Client: My target is late endosomal/lysosomal adaptor and MAPK and MTOR activator 5, from Attini: MERNLVKTLDDTHDKEGIIGCILADHAGLCLGVKGDASSDSAGLIAAIADLVAKLEPKSGSPIISLQNDNKQCIILRKEPVVGAIYKDISI

My starting antibody Fv is: VH: EVQLVESGGGLVQPGGSLKLSCAASGFTFKNYDMNWVRQAPGKGLEWVARISQVEGIIDTYYADSVKDRFTISRDDSKNTAYLQMNNLKTEDTAVYYCARLSDKKTEAFEYWGQGTLVTVSS VL: QTVVTQEPSLTVSPGGTVTLTCGSSTGAEIKKRHVNWVQQKPGQAPRGLIGSANIRASGTPARFSGSLLGGKAALTLSGVQPEDEAEYYCLLFHRLLRVFGGGTKLTVL

Structure prediction before any mutation:
Amino acid sequence: MERNLVKTLDDTHDKEGIIGCILADHAGLCLGVKGDASSDSAGLIAAIADLVAKLEPKSGSPIISLQNDNKQCIILRKEPVVGAIYKDISI
Amino acid sequence: EVQLVESGGGLVQPGGSLKLSCAASGFTFKNYDMNWVRQAPGKGLEWVARISQVEGIIDTYYADSVKDRFTISRDDSKNTAYLQMNNLKTEDTAVYYCARLSDKKTEAFEYWGQGTLVTVSS
Amino acid sequence: QTVVTQEPSLTVSPGGTVTLTCGSSTGAEIKKRHVNWVQQKPGQAPRGLIGSANIRASGTPARFSGSLLGGKAALTLSGVQPEDEAEYYCLLFHRLLRVFGGGTKLTVL
């Protein structure tokens, strides 16, 4: 159970360019966090995913990309959880 | 063992097109960015392009010298990266290598193919 | 538009010590340790030596070390061997791009 979530976070964090990742349930409870991510964001990540699902109800499970000049945050649903992946896009 | 094998090089006239392939094995291809680096005869290395993939999102980056003429792509189901080269010029004559980084902590350009020669000449 | 500068050539005696340097017109890449060193021997494909400024790639001999000196990246070879005669490229990560220096031709005499 918790081992599987930890392994998922570790495997994601090991990908090239990833500086942080977080998993949450659909209610916004943080299930795990790695690297440059904050558990405080879990509720917002879940809420954004829910709102985007309402905005695009025909698209199934959209992938959400938020970025500025330095970071990209990718939010996606992976049943039964929602995740966010942070990527350094500055250097 | 990680292996990268380039193919598709050859002789082409200026203004022509050529598509290079980089067949990869020995690692989880989808987890790594792929790079093309070229070397003109008697010259140094020049980075050309990079492609990354995270959860289906594809991002591509190009050197200014090839922007708008070259397109990097990948097929993760075939463990292959590609470089589509259009409107080729004589200055594009080079050996083209594909390369990837080592692990995230090291970030060395550890793995290189043998290269494939592209000659752009009349 | 980052310019990456290396010595064009250096000479060292077998068993000697030599330091190659790599400068950046912006400098931020070096401060953040986004520095690679790549070796290329004549007629061969390039080989990665060092990543993250000072971490040896698999198979890099211990006589190669990377460091940061005076705002530049440095590659130091201690106890140089004849087979170290090669061209050495500094590679910097800059704003999602990768930029090679012009390379240093190391001659072992």
């Amino acid at each position: 159970m918790e081992r599987n979530l930890v392994k998922t976070l570790d495997d994601t964090h090991d990908k090239e360019g990833i500086i942080g990742c977080i998993l949450a349930d659909h209610a916004g409870l943080c299930l795990g966090v790695k690297g440059d991510a904050s558990s405080d964001s879990a509720g917002l990540i879940a809420a954004i995913a829910d709102l985007v699902a309402k905005l695009e109800p025909k698209s199934g499970s959209p992938i959400i990309s938020l970025q500025n000049d330095n970071k990209q945050c990718i939010i996606l649903r992976k049943e039964p959880v929602v995740g966010a992946i942070y990527k350094d896009i500055s250097i | 063992e990680v292996q990268l094998v380039e193919s598709g090089g050859g002789l082409v006239q200026p203004g022509g097109s050529l598509k290079l392939s980089c067949a990869a094995s020995g690692f989880t291809f989808k987890n790594y960015d792929m790079n093309w680096v070229r070397q003109a005869p008697g010259k140094g290395l020049e980075w050309v392009a990079r492609i990354s993939q995270v959860e289906g999102i594809i991002d591509t980056y190009y050197a200014d010298s090839v922007k708008d003429r070259f397109t990097i792509s990948r097929d993760d189901s075939k463990n292959t990266a590609y470089l589509q080269m259009n409107n080729l010029k004589t200055e594009d004559t080079a050996v083209y290598y594909c390369a990837r980084l080592s692990d995230k902590k090291t970030e060395a350009f550890e793995y290189w193919g043998q290269g494939t020669l592209v000659t752009v000449s009349s | 538009q980052t310019v990456v500068t290396q010595e064009p050539s250096l000479t060292v005696s077998p068993g000697g010590t030599v330091t190659l340097t790599c400068g950046s017109s912006t400098g931020a890449e070096i401060k953040k340790r986004h520095v690679n060193w790549v070796q290329q021997k004549p007629g061969q494909a390039p080989r990665g030596l060092i990543g993250s400024a000072n971490i040896r790639a698999s198979g890099t001999p211990a006589r190669f070390s990377g460091s940061l000196l005076g705002g530049k990246a440095a590659l130091t070879l201690s106890g140089v061997q004849p087979e170290d005669e090669a061209e050495y490229y500094c590679l910097l990560f800059h704003r999602l791009l990768r930029v090679f220096g012009g390379g240093t031709k190391l001659t072992v005499l």

What is the site like?

Consultant: It spans helical D11 to D14, a loop bearing K15, E16 and I18, and strand residues I74, L76, K78, I85 and K87. Other loops contribute I63, D69 and N70, along with the tail, I89 to I91. Target residues have no prefix, while H: and L: mark the heavy and light chains, each numbered sequentially. Every structure and binding outcome here is a prediction, unsupported by experiment.

Client: Would the L:H34M design be preferred over the starting one for engaging the target?

Consultant: No, the start is predicted to bind far better and remains our working design. L:H34, in CDR-L1, rests against I91. With methionine no reliable pose emerges, so I can only infer that a flexible chain is a poor substitute for the ring.

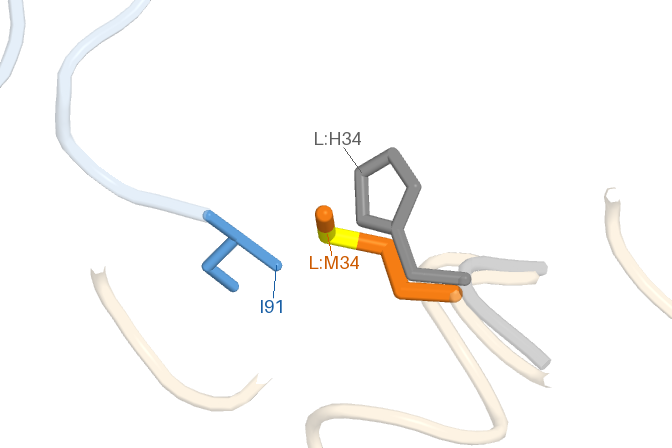
L:H34M is overlaid on the earlier pose near I91, with the old side chain gray, the new one orange and the target blue. Dashes in these pictures mark polar contacts in a single prediction; the text counts only contacts that most of the models share.

Client: Would ordering H:N31K/L:K32R give me a better binder?

Consultant: No, a far worse one is predicted. H:N31 lies against K15, and L:K32 grazes S90 and I91. The variant cannot be placed with confidence. A lysine beside K15 may be repelled, but either substitution could be responsible.

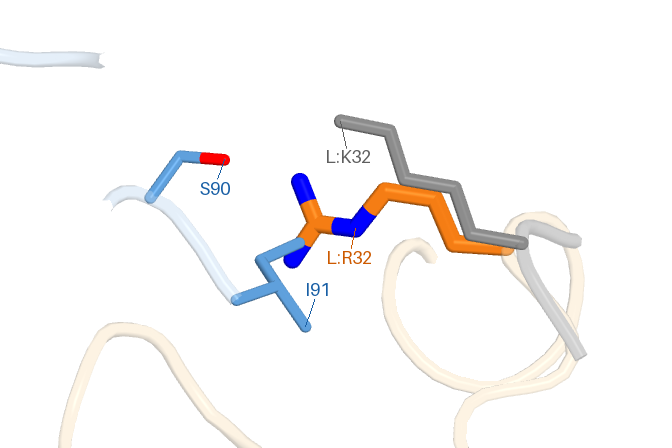
L:K32R is overlaid on the earlier pose beside S90 and I91.

Client: Is binding diminished with H:V54Y?

Consultant: Yes, predicted binding falls sharply. H:V54, in CDR-H2, nestles against the hydrophobic I18 and I85. Tyrosine yields no dependable pose, perhaps because its ring is too large for that space.

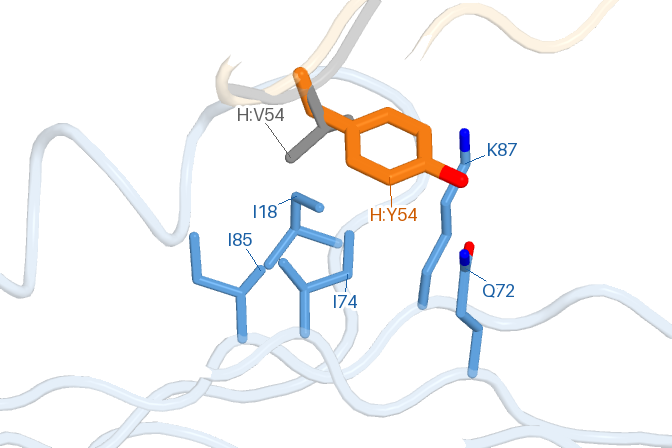
H:V54Y is overlaid on the earlier pose among I18, I74, I85 and K87.

Client: Would H:E107R be preferred over the working design?

Consultant: Yes, it is predicted to bind better, so it carries forward. Neither residue at this CDR-H3 position touches the target consistently, leaving no direct explanation. Elsewhere, H:K30 gains a backbone hydrogen bond to K15, H:V54 meets K15 and H:E55 meets I85, while H:S52 loses its hydrogen bond to K87. The benefit may come from a shift in how the loops sit.

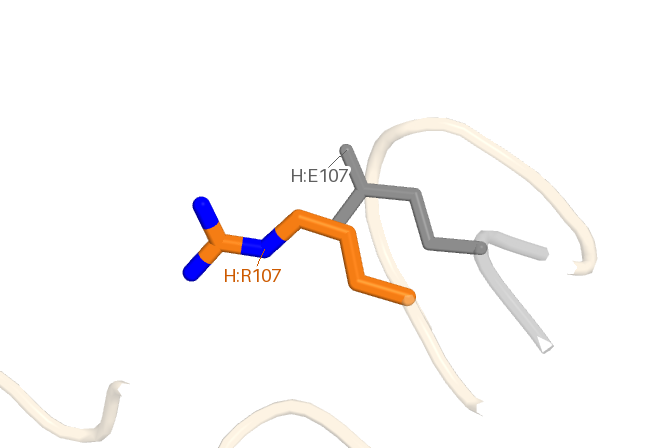
H:E107R is shown with no target residue close enough to draw.

Client: Would adding H:S52D give me a better binder than I have now?

Consultant: No, a worse one is expected. H:S52 only brushes K87, whereas aspartate forms a salt bridge with it. However, H:K30 and H:V54 lose their contacts with K15, suggesting that an attractive charge pair can cost more elsewhere than it gains.

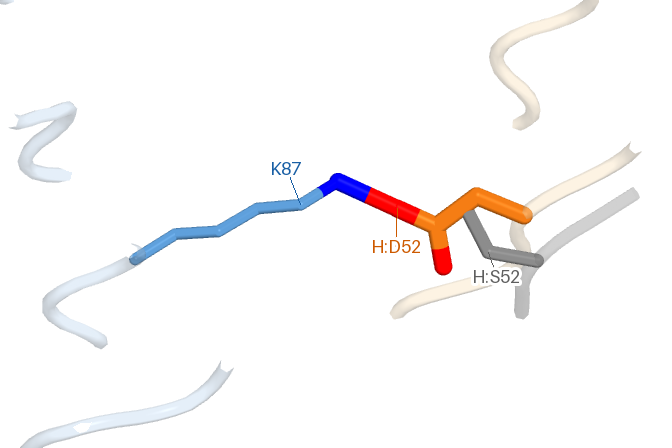
H:S52D is shown beside K87.

Client: Does H:D33K diminish binding?

Consultant: Yes, modelled binding is weaker. H:D33, in CDR-H1, presses against E16 and makes a backbone hydrogen bond to it, despite their like charges. Lysine keeps those contacts and bonds to the I91 backbone, and H:R107 also reaches I91. But H:E55 leaves I85, and L:L96 loses a backbone bond to I91, which may outweigh the relief from repulsion.

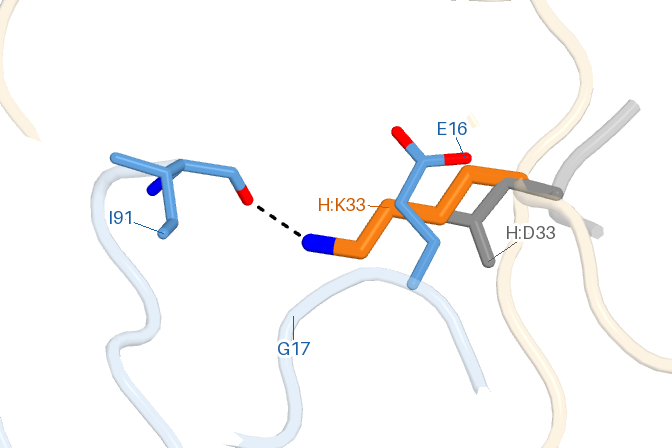
H:D33K is shown with E16, G17 and I91.

Client: Would H:D33S/H:K104R be preferable for engaging the target?

Consultant: No, the working design is predicted to bind far better. There, H:D33 contacts E16, and H:K104 in CDR-H3 hydrogen-bonds to the backbone of H13 and I18. The variant has no trustworthy pose. Lysine's compact charged tip may suit the carbonyls near the helix end better than arginine's broad one, though this pair doesn't isolate that effect.

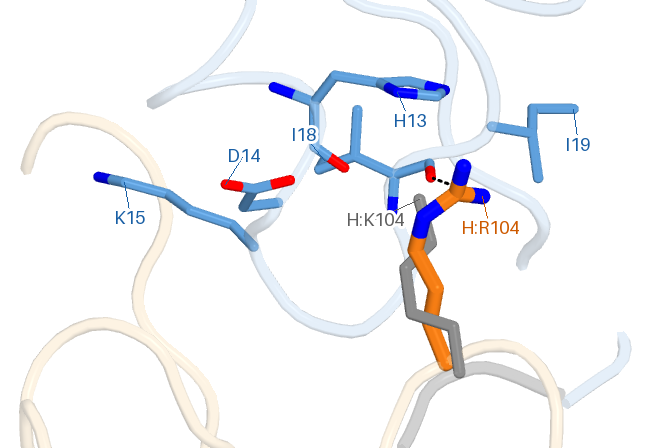
H:K104R is shown with H13, D14, K15, I18 and I19.

Client: Would ordering H:D59A get me a better binder?

Consultant: No, the prediction is a worse binder. Alanine removes the salt bridge from CDR-H2 to K87 and makes no lasting contact itself. H:S52 and H:V54 pick up K87, but contacts with K15 and I91 slip away. The new contacts apparently cannot replace the charge pair.

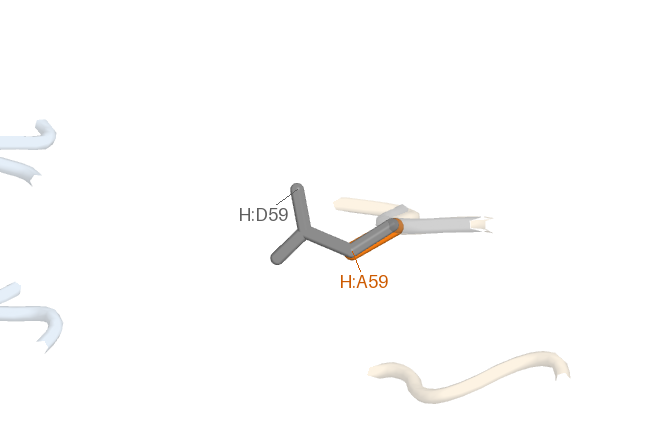
H:D59A is shown with the old binder overlaid on the new pose and no target residue near enough to draw.

Client: Is binding diminished in the H:N31S design?

Consultant: Yes, it is computed to be weaker. In the working design, H:N31 pairs backbone to backbone with E16. Serine merely skims K15, and the bond from L:L96 to I91 also goes. Asparagine may help position the CDR-H1 backbone, so even a main-chain bond can depend on the side chain.

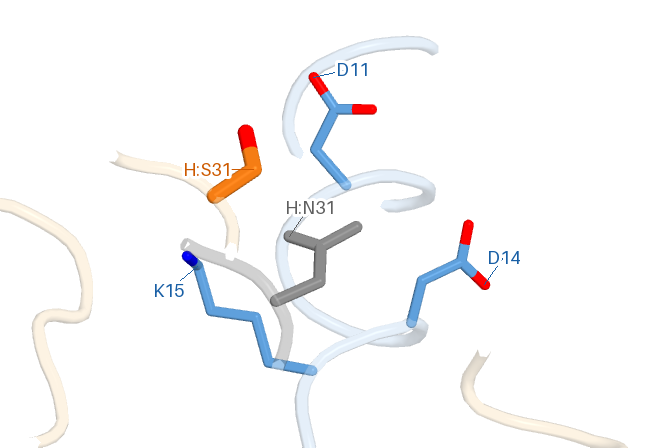
H:N31S is shown near D11, D14 and K15.

Client: Would H:V54R be preferred over the working design?

Consultant: No, the working design is expected to bind far better. Valine now touches K15, I18 and I85, while arginine gives no convincing pose. Together with the tyrosine result, this suggests limited room, and nearby K15 and K87 may also disfavor a positive charge.

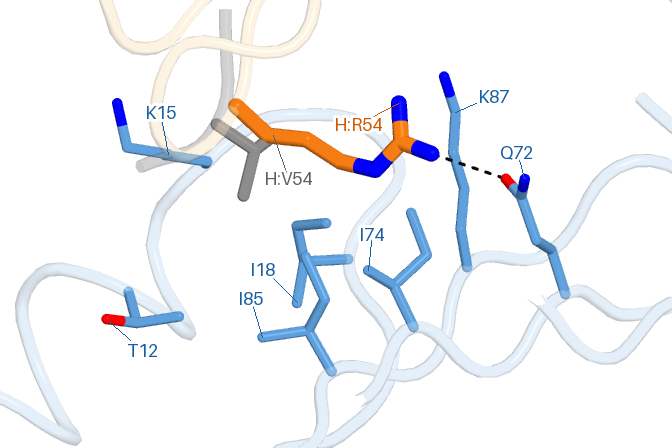
H:V54R is shown among K15, I18, I74, I85 and K87.

Client: Would ordering H:K30D give me a better binder?

Consultant: Yes, a better one is predicted, and it joins H:E107R in the working design. This CDR-H1 position keeps its backbone hydrogen bond to K15 and adds a salt bridge to it, plausibly turning repulsion into attraction. H:N31 also settles against D14, although L:L96 loses its backbone bond to I91.

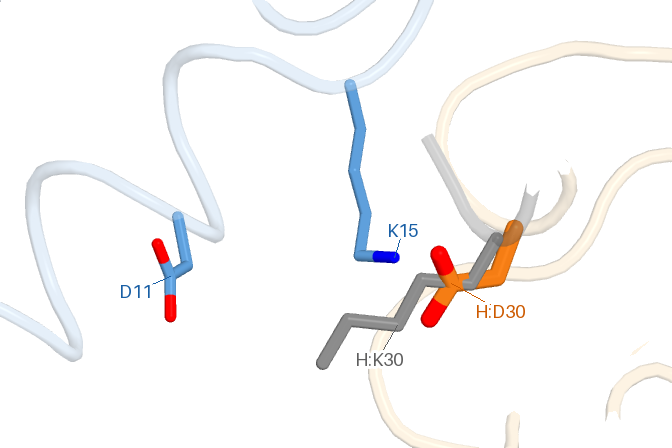
H:K30D is shown with D11 and K15.

Client: Is binding diminished with H:K104Y/L:F93V?

Consultant: Yes, severely, according to the prediction. H:K104 bonds to the H13 and I18 backbone, and L:F93 in CDR-L3 leans on I91. With both replaced, the pose is uncertain. Losing the amine, the ring beside I91, or both could account for it.

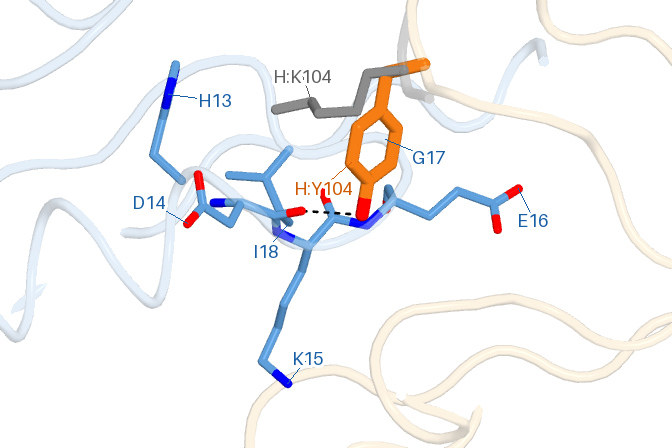
H:K104Y is shown beside the stretch from H13 to I18.

Client: Would H:D33R/H:I57W be the preferred design?

Consultant: No, the working design is modelled to bind better. Arginine retains the E16 contacts, and tryptophan extends the CDR-H2 packing from I63 to S65 and I74. Yet H:N31 leaves D14, and H:E55 loses a hydrogen bond to T12. The result echoes H:D33K, but tryptophan may contribute too.

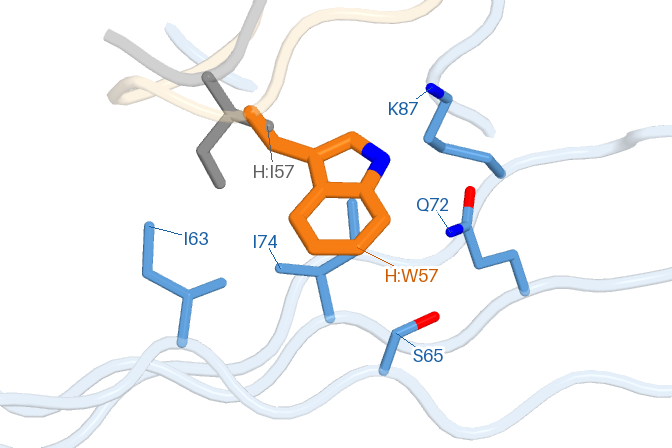
H:I57W is shown with I63, S65, Q72, I74 and K87.

Client: Would ordering H:E55L/L:R95V improve on what I have?

Consultant: No, expect a far worse binder. Leucine still touches I85 but cannot make glutamate's hydrogen bond to T12. Valine trades the salt bridge between L:R95 and D69 for a backbone bond to I91, and H:N31 leaves D14. Either lost polar side chain could matter.

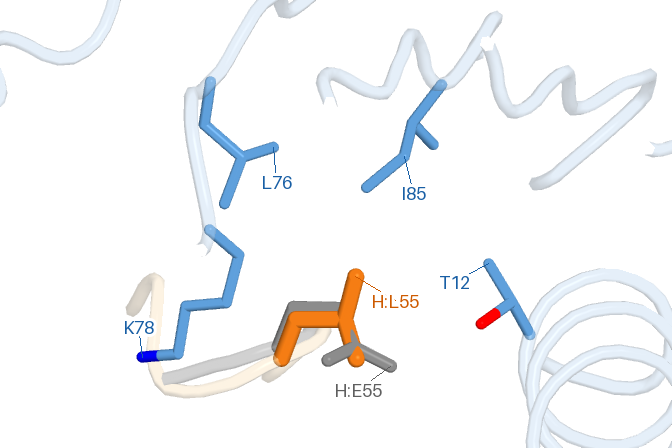
H:E55L is shown with T12, L76, K78 and I85.

Client: Does L:H34F diminish binding?

Consultant: Yes, predicted binding drops. Phenylalanine lies against I91 as histidine does, and H:I57 gains I74, but H:E55 loses its bond to T12. Since methionine also fares worse, histidine's polarity or shape may supply something that hydrophobic contact alone lacks.

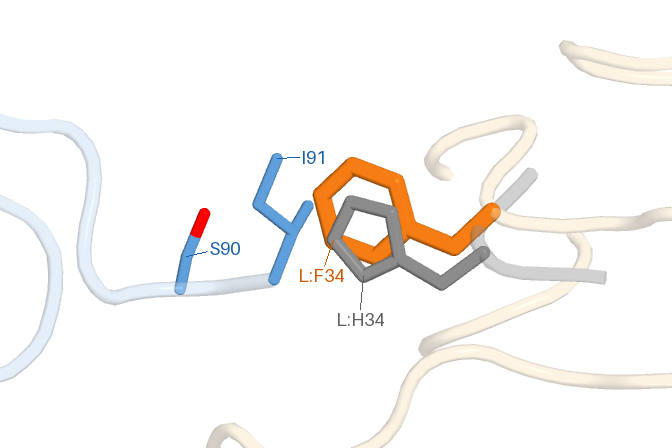
L:H34F is shown beside S90 and I91.

Client: Would H:K104E be preferred for engaging the target?

Consultant: No, the working design is predicted to bind far better. Glutamate gives up the backbone bonds to H13 and I18, instead touching E16 and bonding to the G17 backbone. This substitution isolates the lysine's importance. Its amine can donate hydrogen bonds to carbonyls, whereas a carboxylate cannot and is probably unwelcome near D14 and E16.

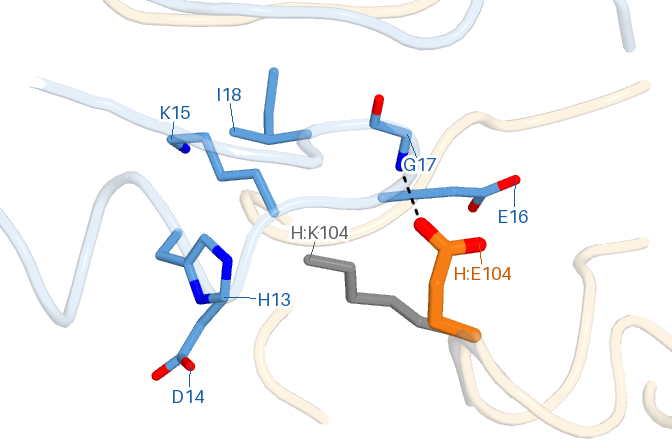
H:K104E is shown beside the stretch from H13 to I18.

Client: Would ordering H:L101Y give me a better binder?

Consultant: No, it is computed to be far worse. Both residues at this CDR-H3 position sit against E16, and L:H34 even gains contact with S90. The contacts don't explain the drop, though tyrosine may be too bulky.

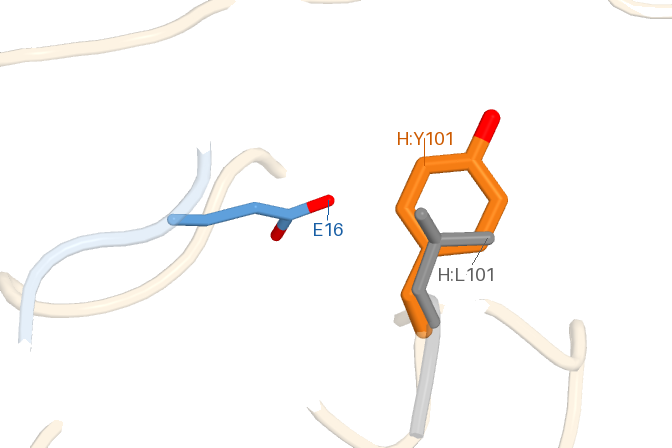
H:L101Y is shown next to E16.

Client: Is binding diminished with H:L101I/L:L96G?

Consultant: No, predicted binding is enhanced, and both substitutions carry forward. Isoleucine preserves the contact with E16. In CDR-L3, glycine exchanges leucine's packing against I89 for a backbone-to-backbone bond with I91, and L:H34 gains S90. Glycine's flexibility may help the loop follow the target's tail, but neither substitution can take sole credit.

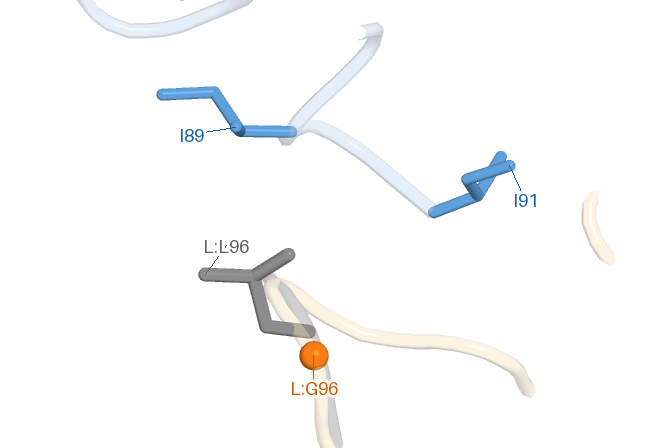
L:L96G is shown with I89 and I91.

Client: Which design is best overall?

Consultant: The one carrying H:K30D/H:L101I/H:E107R/L:L96G. Its interface is confidently modelled, and it is predicted to bind far better than the start. Its sequence is: VH: EVQLVESGGGLVQPGGSLKLSCAASGFTFDNYDMNWVRQAPGKGLEWVARISQVEGIIDTYYADSVKDRFTISRDDSKNTAYLQMNNLKTEDTAVYYCARISDKKTRAFEYWGQGTLVTVSS VL: QTVVTQEPSLTVSPGGTVTLTCGSSTGAEIKKRHVNWVQQKPGQAPRGLIGSANIRASGTPARFSGSLLGGKAALTLSGVQPEDEAEYYCLLFHRGLRVFGGGTKLTVL

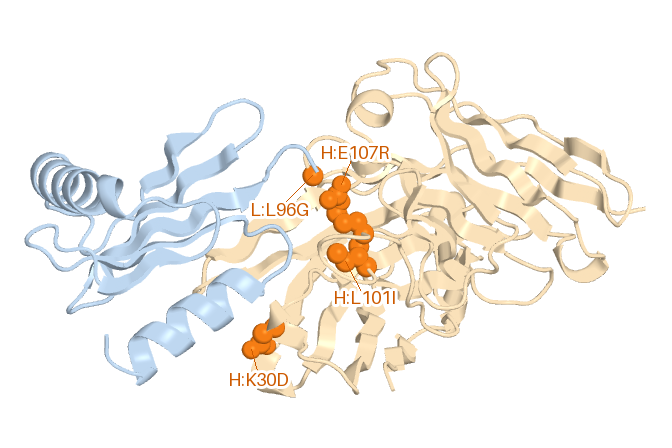
The final complex is shown with the target pale blue, the binder pale orange and the side chains that differ from the start as orange spheres.

Client: So what does this target want from a binder?

Consultant: Along H13 to I18, the predictions favor backbone hydrogen bonds, with lysine at H:104, asparagine at H:31 and aspartate at H:33, despite nearby E16. They prefer aspartate to lysine at H:30 beside K15, although that salt bridge is absent from the final model. Modest aliphatic side chains suit H:54 and H:101, while the acids H:E55 and H:D59 pair with K78 and K87 on the strands.

At the tail, they favor histidine at L:34 and a CDR-L3 backbone that bonds to S90 and I91 through L:R95 and L:G96, with L:F93 and H:R107 flanking I91 in the final model. They argue against bulky residues at H:54 or H:101, positive charge at H:33, aspartate at H:52, and replacing H:K104 or H:D59. An added salt bridge or a larger side chain is worth judging by what happens to the rest of the interface.